# Side-chain replacements in a minibinder against Cas2

The surface covered by the binder was a largely nonpolar stretch of β-sheet, edged by charged residues and flanked by helices, on the CRISPR-associated endoribonuclease Cas2 from Thermoprotei. The binder was a helical protein of 74 residues. All structures and effects on binding came from a predictive model; none was measured.

Target sequence: MVRVVVVYDIHDDEKRLRLAAKLKSIGLSRIQRSAFTGKLDSQRLKDLYRICEYFASDDRDIIHVFTLCGYDWSRRRAFGTYREVEQNVVIF

Starting design: SKEEREARILARTLVALVIVKVQDGEEISVSSLEEILEYAKRAKERAKDPDFKKELDSNIKFIEDLIKEVKAAQ

Predicted complex (target, then binder):
Amino acid sequence: MVRVVVVYDIHDDEKRLRLAAKLKSIGLSRIQRSAFTGKLDSQRLKDLYRICEYFASDDRDIIHVFTLCGYDWSRRRAFGTYREVEQNVVIF
Amino acid sequence: SKEEREARILARTLVALVIVKVQDGEEISVSSLEEILEYAKRAKERAKDPDFKKELDSNIKFIEDLIKEVKAAQ
């Protein structure tokens, strides 16, 4: 089991609602308007990645996935055309 | 703009990570919260989208309240 945090910026309202429903369907819970968290096994983590790839098809959309193993906050995945790592992030 | 979208996702990320730490009972230093607060305030100064400004206002209040709670517990 691994804790994940999913944060997204989806411009289309219908697409955004469908993404949220899919994230809930694999066992994640909303913690902010555009953020979900939960613990996933390896199969559900693969499901999450497939969901994110599908929904981040527009170059204006961004989905970040963080996998948290204790104190490792550097693990995240950006889906969509914006994949770069930011420089001024404070990670706990 | 691209810059504003990147700032929006980063602000959401920082707040989400704070929420997860609180939910998991992990310690968050006041100095880390103050750094996040400063980022959010600077992002608000640069933001052009009114909806993003409102989102940052909510985030700023959340972090400010949390800082007060952490300080009161010392």
């Amino acid at each position: 089991m691994v804790r994940v945090v999913v944060v997204y910026d989806i411009h289309d309202d219908e697409k955004r609602l469908r993404l949220a429903a899919k994230l809930k369907s694999i066992g994640l819970s909303r913690i902010q308007r555009s953020a979900f968290t939960g613990k996933l096994d390896s199969q559900r983590l693969k499901d999450l990645y497939r969901i994110c790839e599908y929904f981040a098809s527009d170059d204006r959309d961004i989905i970040h996935v963080f996998t948290l193993c204790g104190y490792d906050w550097s693990r995240r995945r950006a889906f969509g055309t914006y994949r770069e790592v930011e420089q001024n992030v404070v990670i706990f | 703009s691209k810059e504003e979208r990147e700032a929006r996702i980063l602000a959401r990320t920082l707040v989400a990570l704070v929420i997860v730490k609180v939910q998991d009972g992990e310690e968050i230093s006041v100095s880390s919260l103050e750094e996040i607060l400063e980022y959010a305030k600077r992002a608000k100064e640069r933001a052009k989208d009114p909806d993003f400004k409102k989102e940052l206002d909510s985030n700023i209040k959340f972090i400010e309240d949390l800082i007060k709670e952490v300080k009161a517990a010392q």

The starting design lay across this surface by its first helix. At one end, binder R8 and R12 formed salt bridges with target D9, and binder I9 rested on target V7, Y8, I62 and H64. Further along, binder I19 met target I31 and Q32, binder L17 and K21 leaned on target W73, and binder D24 paired with target R3. Each mutant was made from the best design so far and compared with it.

## The β-sheet beneath helix 1

Binding with A16L+I19K was predicted to worsen. Both positions lay in helix 1, where A16 had lightly brushed target V5, V7, I31 and A35, and I19 had rested against target I31 and Q32. The mutant could not be placed reliably on the target, so its contacts were unknown. Leucine may have been too large for the space over the sheet, or lysine may have been a poor neighbour for the nonpolar target I31.

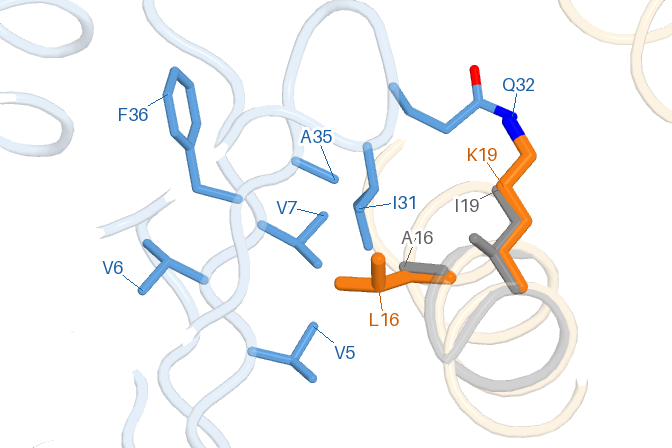
A16L+I19K laid onto the earlier design's pose near target V5, V7, I31, Q32 and A35, with old side chains in gray, new ones in orange and target residues in blue. Each close-up shows one of several predicted models, with close polar atoms joined by dashes; the discussion ignores those that don't recur across predictions.

With T13V+I19L, the binder was expected to hold the target less avidly. In helix 1, T13 had made only glancing contact with target V7, H64 and F66, and the mutant yielded no dependable bound structure. Both replacements were conservative: valine exchanged a hydroxyl for a methyl group, and leucine moved the branch point of the side chain facing target I31. Polarity or shape may therefore have mattered even at constant size.

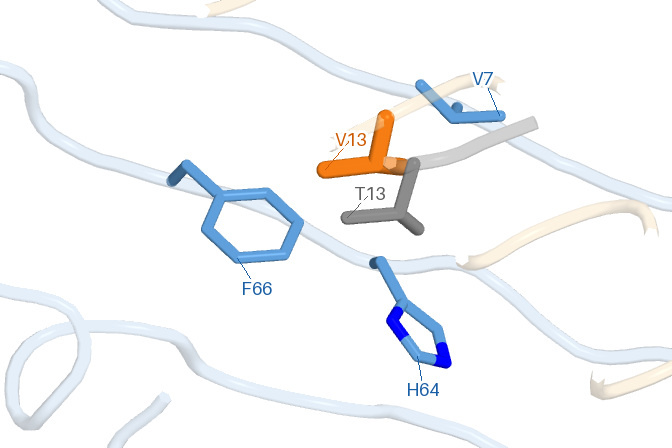
T13V beside target V7, H64 and F66.

E6N+I19Y was evaluated and was predicted to bind more weakly than the best design so far. E6, early in helix 1, had only skimmed target Y82, and the new contacts could not be established. Lysine, leucine and tyrosine at position 19 had now each appeared in a poorer mutant. This suggested a preference for isoleucine against target I31 and Q32, although a second replacement was present every time.

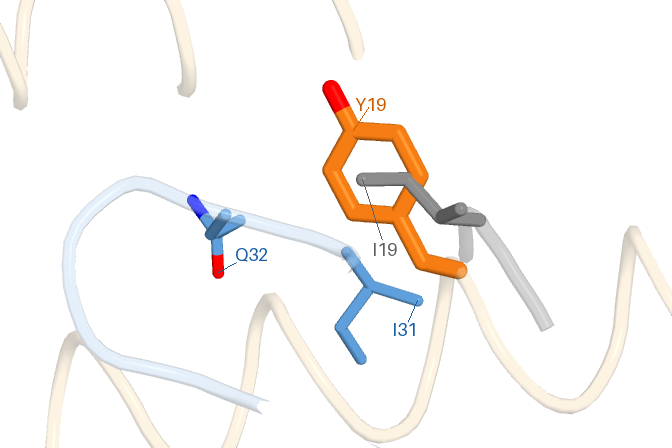
I19Y beside target I31 and Q32.

Computed binding after K2V+T13I was worse than that of the best design so far. K2, at the start of helix 1, had no lasting partner on the target, and the mutant's placement was uncertain. Like valine before it, isoleucine removed the hydroxyl of T13 near target H64, so a small polar residue may have suited this site better than a purely hydrophobic one.

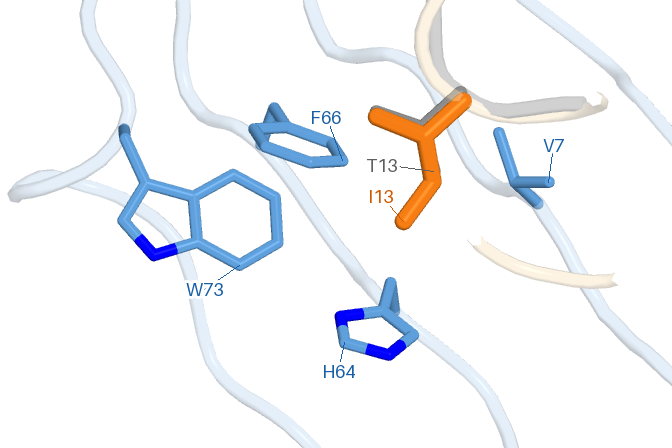
T13I among target V7, H64, F66 and W73.

## The rim around target W73 and R3

The predicted effect of E26Y+E35L on binding was neutral. In the binder's loop, E26 had made no persistent contact, whereas tyrosine just reached target D72 and W73. Position 35 in helix 2 did not engage the target with either side chain. The binder shifted, and its K21 lost contact with target W73, so a marginal gain may have been offset by a loss. The starting design was retained.

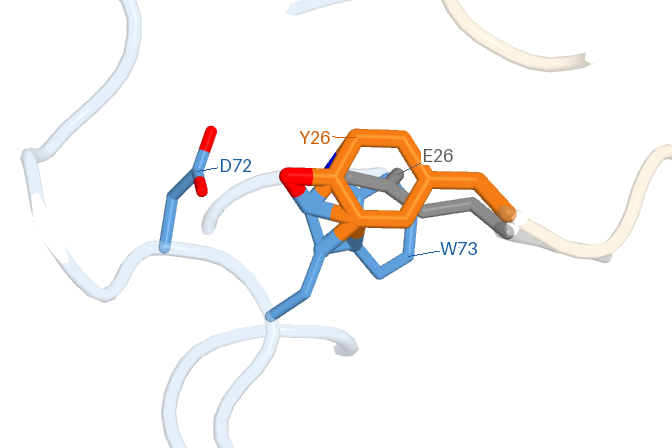
E26Y near target D72 and W73, with the old binder laid onto the new pose.

When K2V+V18L was introduced, the modelled complex was about as tight as before. Neither helix 1 position held a regular contact before or after replacement, although binder R5 came to rest against target R60. The pair was not kept. Since K2V was tolerated here, T13I became the likelier cause of the decline with K2V+T13I.

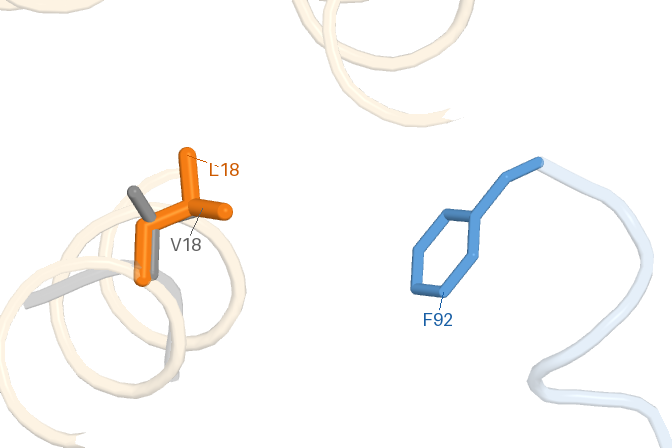
V18L shown with target F92.

Binding with L17Y+E26F worsened in the prediction. L17 in helix 1 had lain against target W73, while loop residue E26 had been free, and no trustworthy arrangement emerged for the mutant. An aromatic ring at position 26 had already been tolerated, which pointed tentatively to L17Y. A rigid phenol may have fitted poorly where leucine had met the target's indole ring.

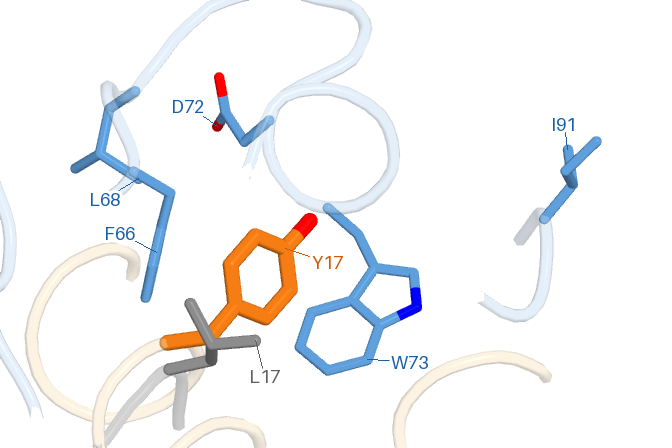
L17Y among target F66, L68, D72 and W73.

With R5Y+V20Y, the binder was predicted to engage the target less avidly. In helix 1, R5 had grazed target D9 and R60, and V20 had sat against target R3 and T37. The mutant's binding mode was unresolved. Tyrosine may have crowded the site occupied by the compact valine, and R5Y also removed a positive charge near the acidic target D9.

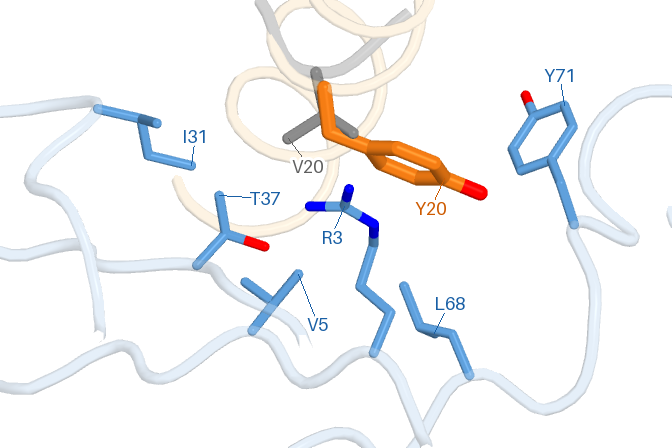
V20Y among target R3, V5, I31, T37, L68 and Y71.

## The region of target D9 and the helical flank

R12Y+L14A was tested, and its computed binding was weaker than that of the best design so far. R12 in helix 1 had lain along target V7, donated a hydrogen bond to the backbone of target Y8 and formed a salt bridge with target D9. Nearby L14 had no stable contact. The mutant could not be positioned with confidence, but tyrosine cannot reproduce the charge pairing, making loss of the arginine the more plausible explanation.

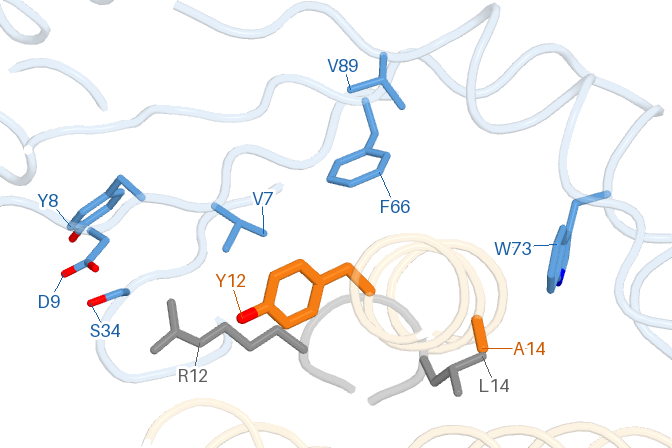
R12Y+L14A with target V7, Y8, D9, S34, F66 and W73.

Predicted binding after I9M+I28E was far better than that of the best design so far. Methionine in helix 1 kept the contacts of isoleucine with target V7, Y8, I62 and H64 and also reached target D9. In the binder's loop, where I28 had been unengaged, glutamate formed a salt bridge with target R76.

The binder also shifted. Its R5 gained a hydrogen bond to the backbone of target D59, and its T13 and L17 settled against target Y82 and V85, respectively. A flexible, unbranched side chain on the sheet and a complementary charge at the rim may together have allowed better seating, but their shares could not be separated. Both replacements were carried forward.

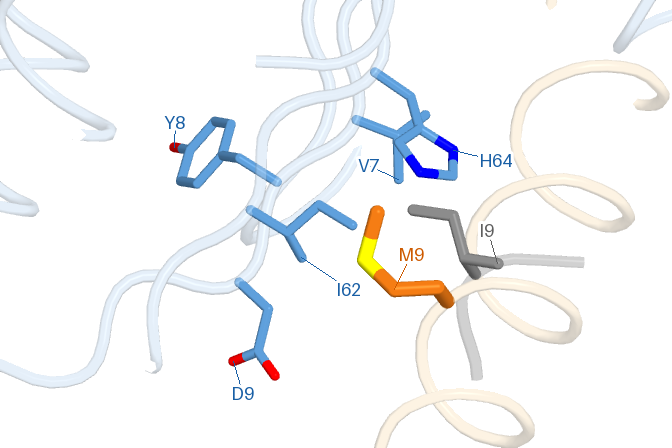
I9M among target V7, Y8, D9, I62 and H64.

The computed effect of L17K+I36L on binding was strongly negative. L17 had contacted target V85, whereas lysine lay against target Y71; position 36 in helix 2 had no firm contact in either form. The binder moved, its L10 and T13 leaving target Y82 and its K21 leaving target W73. Binder L10 met target W73 instead, and binder N59 hydrogen-bonded to target Q32. Together with L17Y, this suggested that position 17 was best filled by a nonpolar side chain of moderate size.

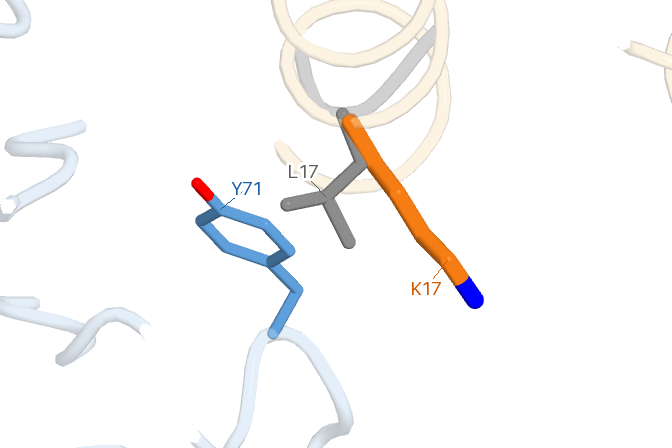
L17K beside target Y71, with the old binder laid onto the new pose.

When R12K+V15S was introduced, the predicted complex was much weaker. R12 had engaged target V7, Y8, D9 and S34, and V15, a turn further along helix 1, had touched target Q32. No reliable structure was obtained for the mutant. Lysine kept the charge but lacked the guanidinium group that can bridge a carboxylate and a backbone carbonyl, while serine offered less nonpolar surface than valine. Either loss could have contributed.

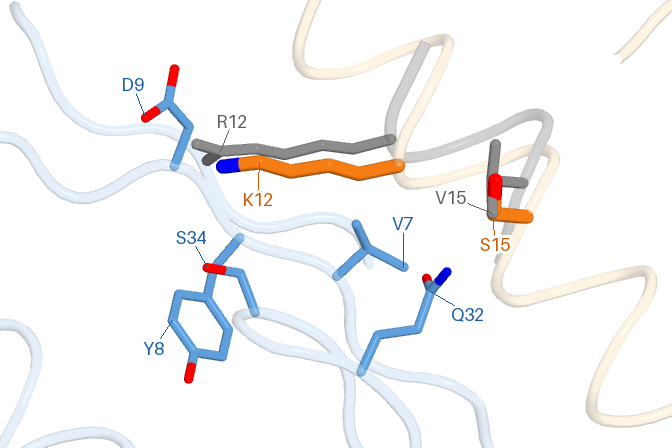
R12K+V15S with target V7, Y8, D9, Q32 and S34.

Binding with K21M+K48E was computed to decline. Methionine preserved the helix 1 contact with target W73 and removed a positive charge close to target R76, while loop position 48 remained unengaged. Relief of that repulsion should have been favourable, so the local contacts did not explain the result. Elsewhere, binder L10 and L17 gained target V85 and F66, respectively, but binder T13 lost target F66 and Y82, and binder R12 lost target S34.

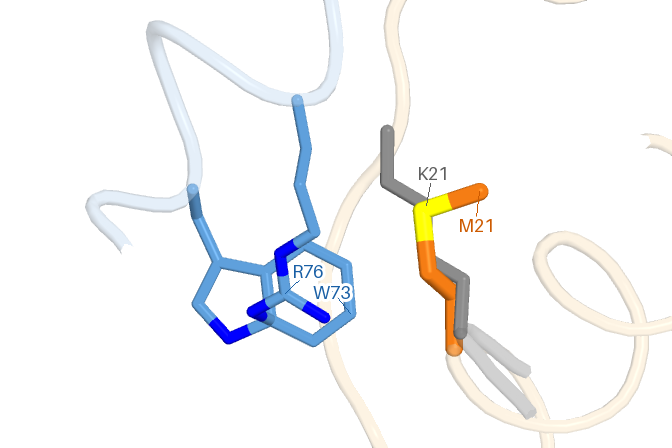
K21M beside target W73 and R76.

## The edges at target Y82 and R33

With L10M+S58D, the binder was expected to hold the target more avidly. Methionine at position 10 of helix 1 lay against target Y82, as leucine had. In helix 3, S58 had lacked a partner, whereas aspartate formed a salt bridge with R33 in a target loop. This added charge pair was the most visible explanation, although a better fit of methionine to the aromatic ring could also have helped. Both replacements were kept.

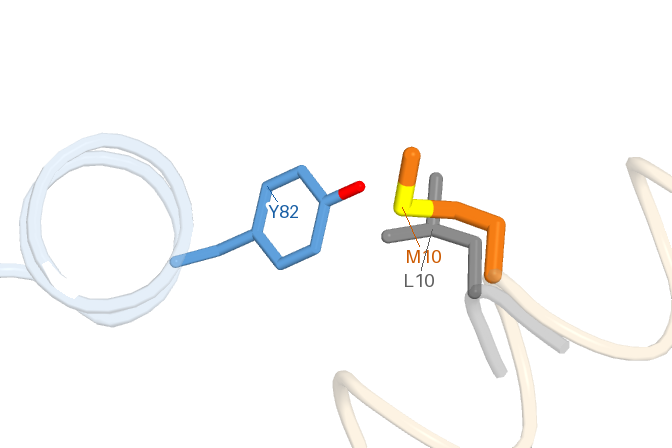
L10M beside target Y82.

M10L+Q23R was evaluated and was predicted to bind far more weakly than the best design so far. The restored leucine failed to maintain the contact with target Y82. Late in helix 1, Q23 had brushed target I31 and T37, whereas arginine pressed against target I31. Loss of the aromatic contact or a charge placed against a nonpolar residue could have been responsible, so the value of methionine itself remained uncertain.

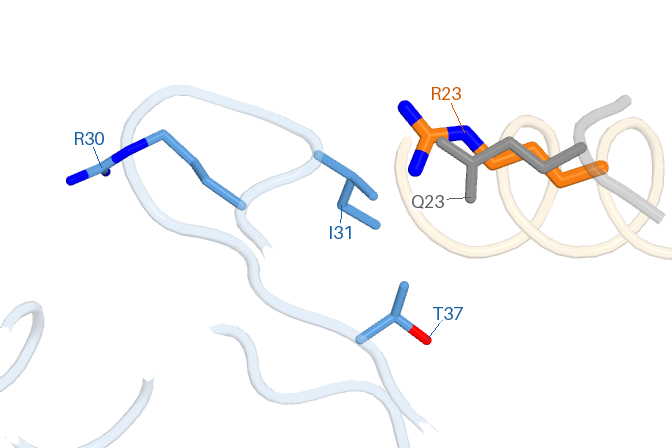
Q23R near target R30, I31 and T37.

Modelled binding after M10F+L14F was far worse than that of the best design so far. Position 10 exchanged target Y82 for target H64, V85 and E86. L14, which by now lay against target F79 and Y82, gave way to a ring contacting target Y82 and V85. Binder T13 gained a hydrogen bond to target H64 but lost target F66, and binder V15 lost target Q32. Despite several new contacts, two rigid rings on adjacent helical turns may have disturbed the fit of helix 1.

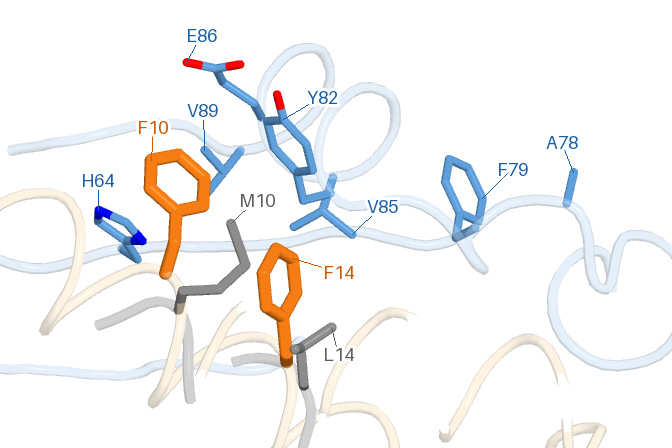
M10F+L14F among target H64, F79, Y82, V85 and E86.

## Charged residues at the two ends of helix 1

The predicted effect of K21A+E28L on binding was negative. Alanine still touched target W73. Loop residue E28 had by this stage only a faint contact with target R76 and A78, and leucine lost even that. Binder R12, T13 and V15 parted from target S34, F66 and Q32, respectively, although other contacts formed with target V85 and F66. Both mutants lacking K21 had thus rearranged helix 1 similarly, but removing the negative charge near target R76 may also have mattered here.

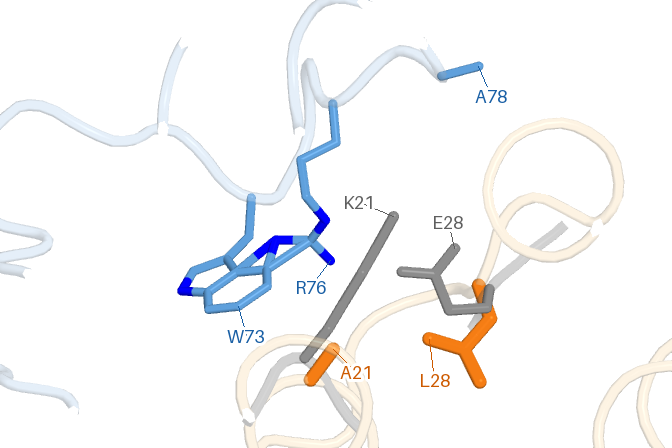
K21A+E28L with target W73, R76 and A78.

When R8H+R12I was introduced, the computed complex was far weaker. Both helix 1 arginines had formed salt bridges with target D9. Histidine made no lasting contact, and isoleucine retained only target V7, losing target S34 and the hydrogen bond to the target Y8 backbone as well. Binder R5 left target D59 to pair with target D9, which apparently did not compensate. The result agreed with both earlier mutants that had removed R12.

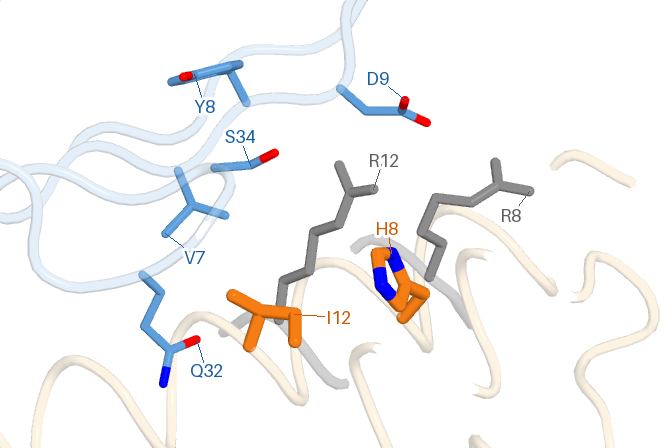
R8H+R12I with target V7, Y8, D9, Q32 and S34.

## The interface as a whole

The best design overall carried I9M+L10M+I28E+S58D. It was predicted to bind far better than the starting design, and its interface was modelled with confidence.

Final design: SKEEREARMMARTLVALVIVKVQDGEEESVSSLEEILEYAKRAKERAKDPDFKKELDDNIKFIEDLIKEVKAAQ

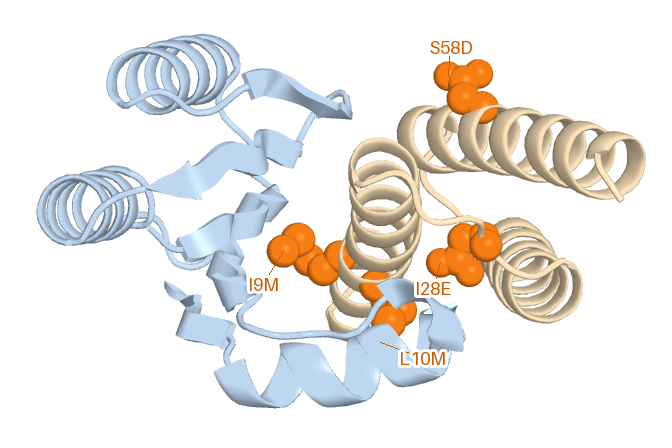
The whole final complex, with the target in pale blue, the binder in pale orange and the side chains that differ from the start as orange spheres.

The predictions favored an interface carried by helix 1, with arginines at binder positions 8 and 12 facing target D9 and flexible methionines at positions 9 and 10 covering the sheet and target Y82. They favored retaining small residues at binder T13 and A16, aliphatic ones at L14, V15, L17, I19 and V20, and K21 against target W73. Around this core, acidic binder residues matched the target's arginines: D24 with R3, E35 with R77, D58 with R33 and, less consistently, E28 with R76. In helix 2, binder S32, I36 and Y39 extended the footprint over target A78 and F79.

Because replacements came in pairs, these preferences remained inferences. Within that limit, the predictions argued against replacing binder R12, even with lysine, against altering T13 or I19, against aromatic rings at positions 10, 14, 17 and 20, and against new positive charges at positions 17, 19 and 23, which faced largely nonpolar parts of the target.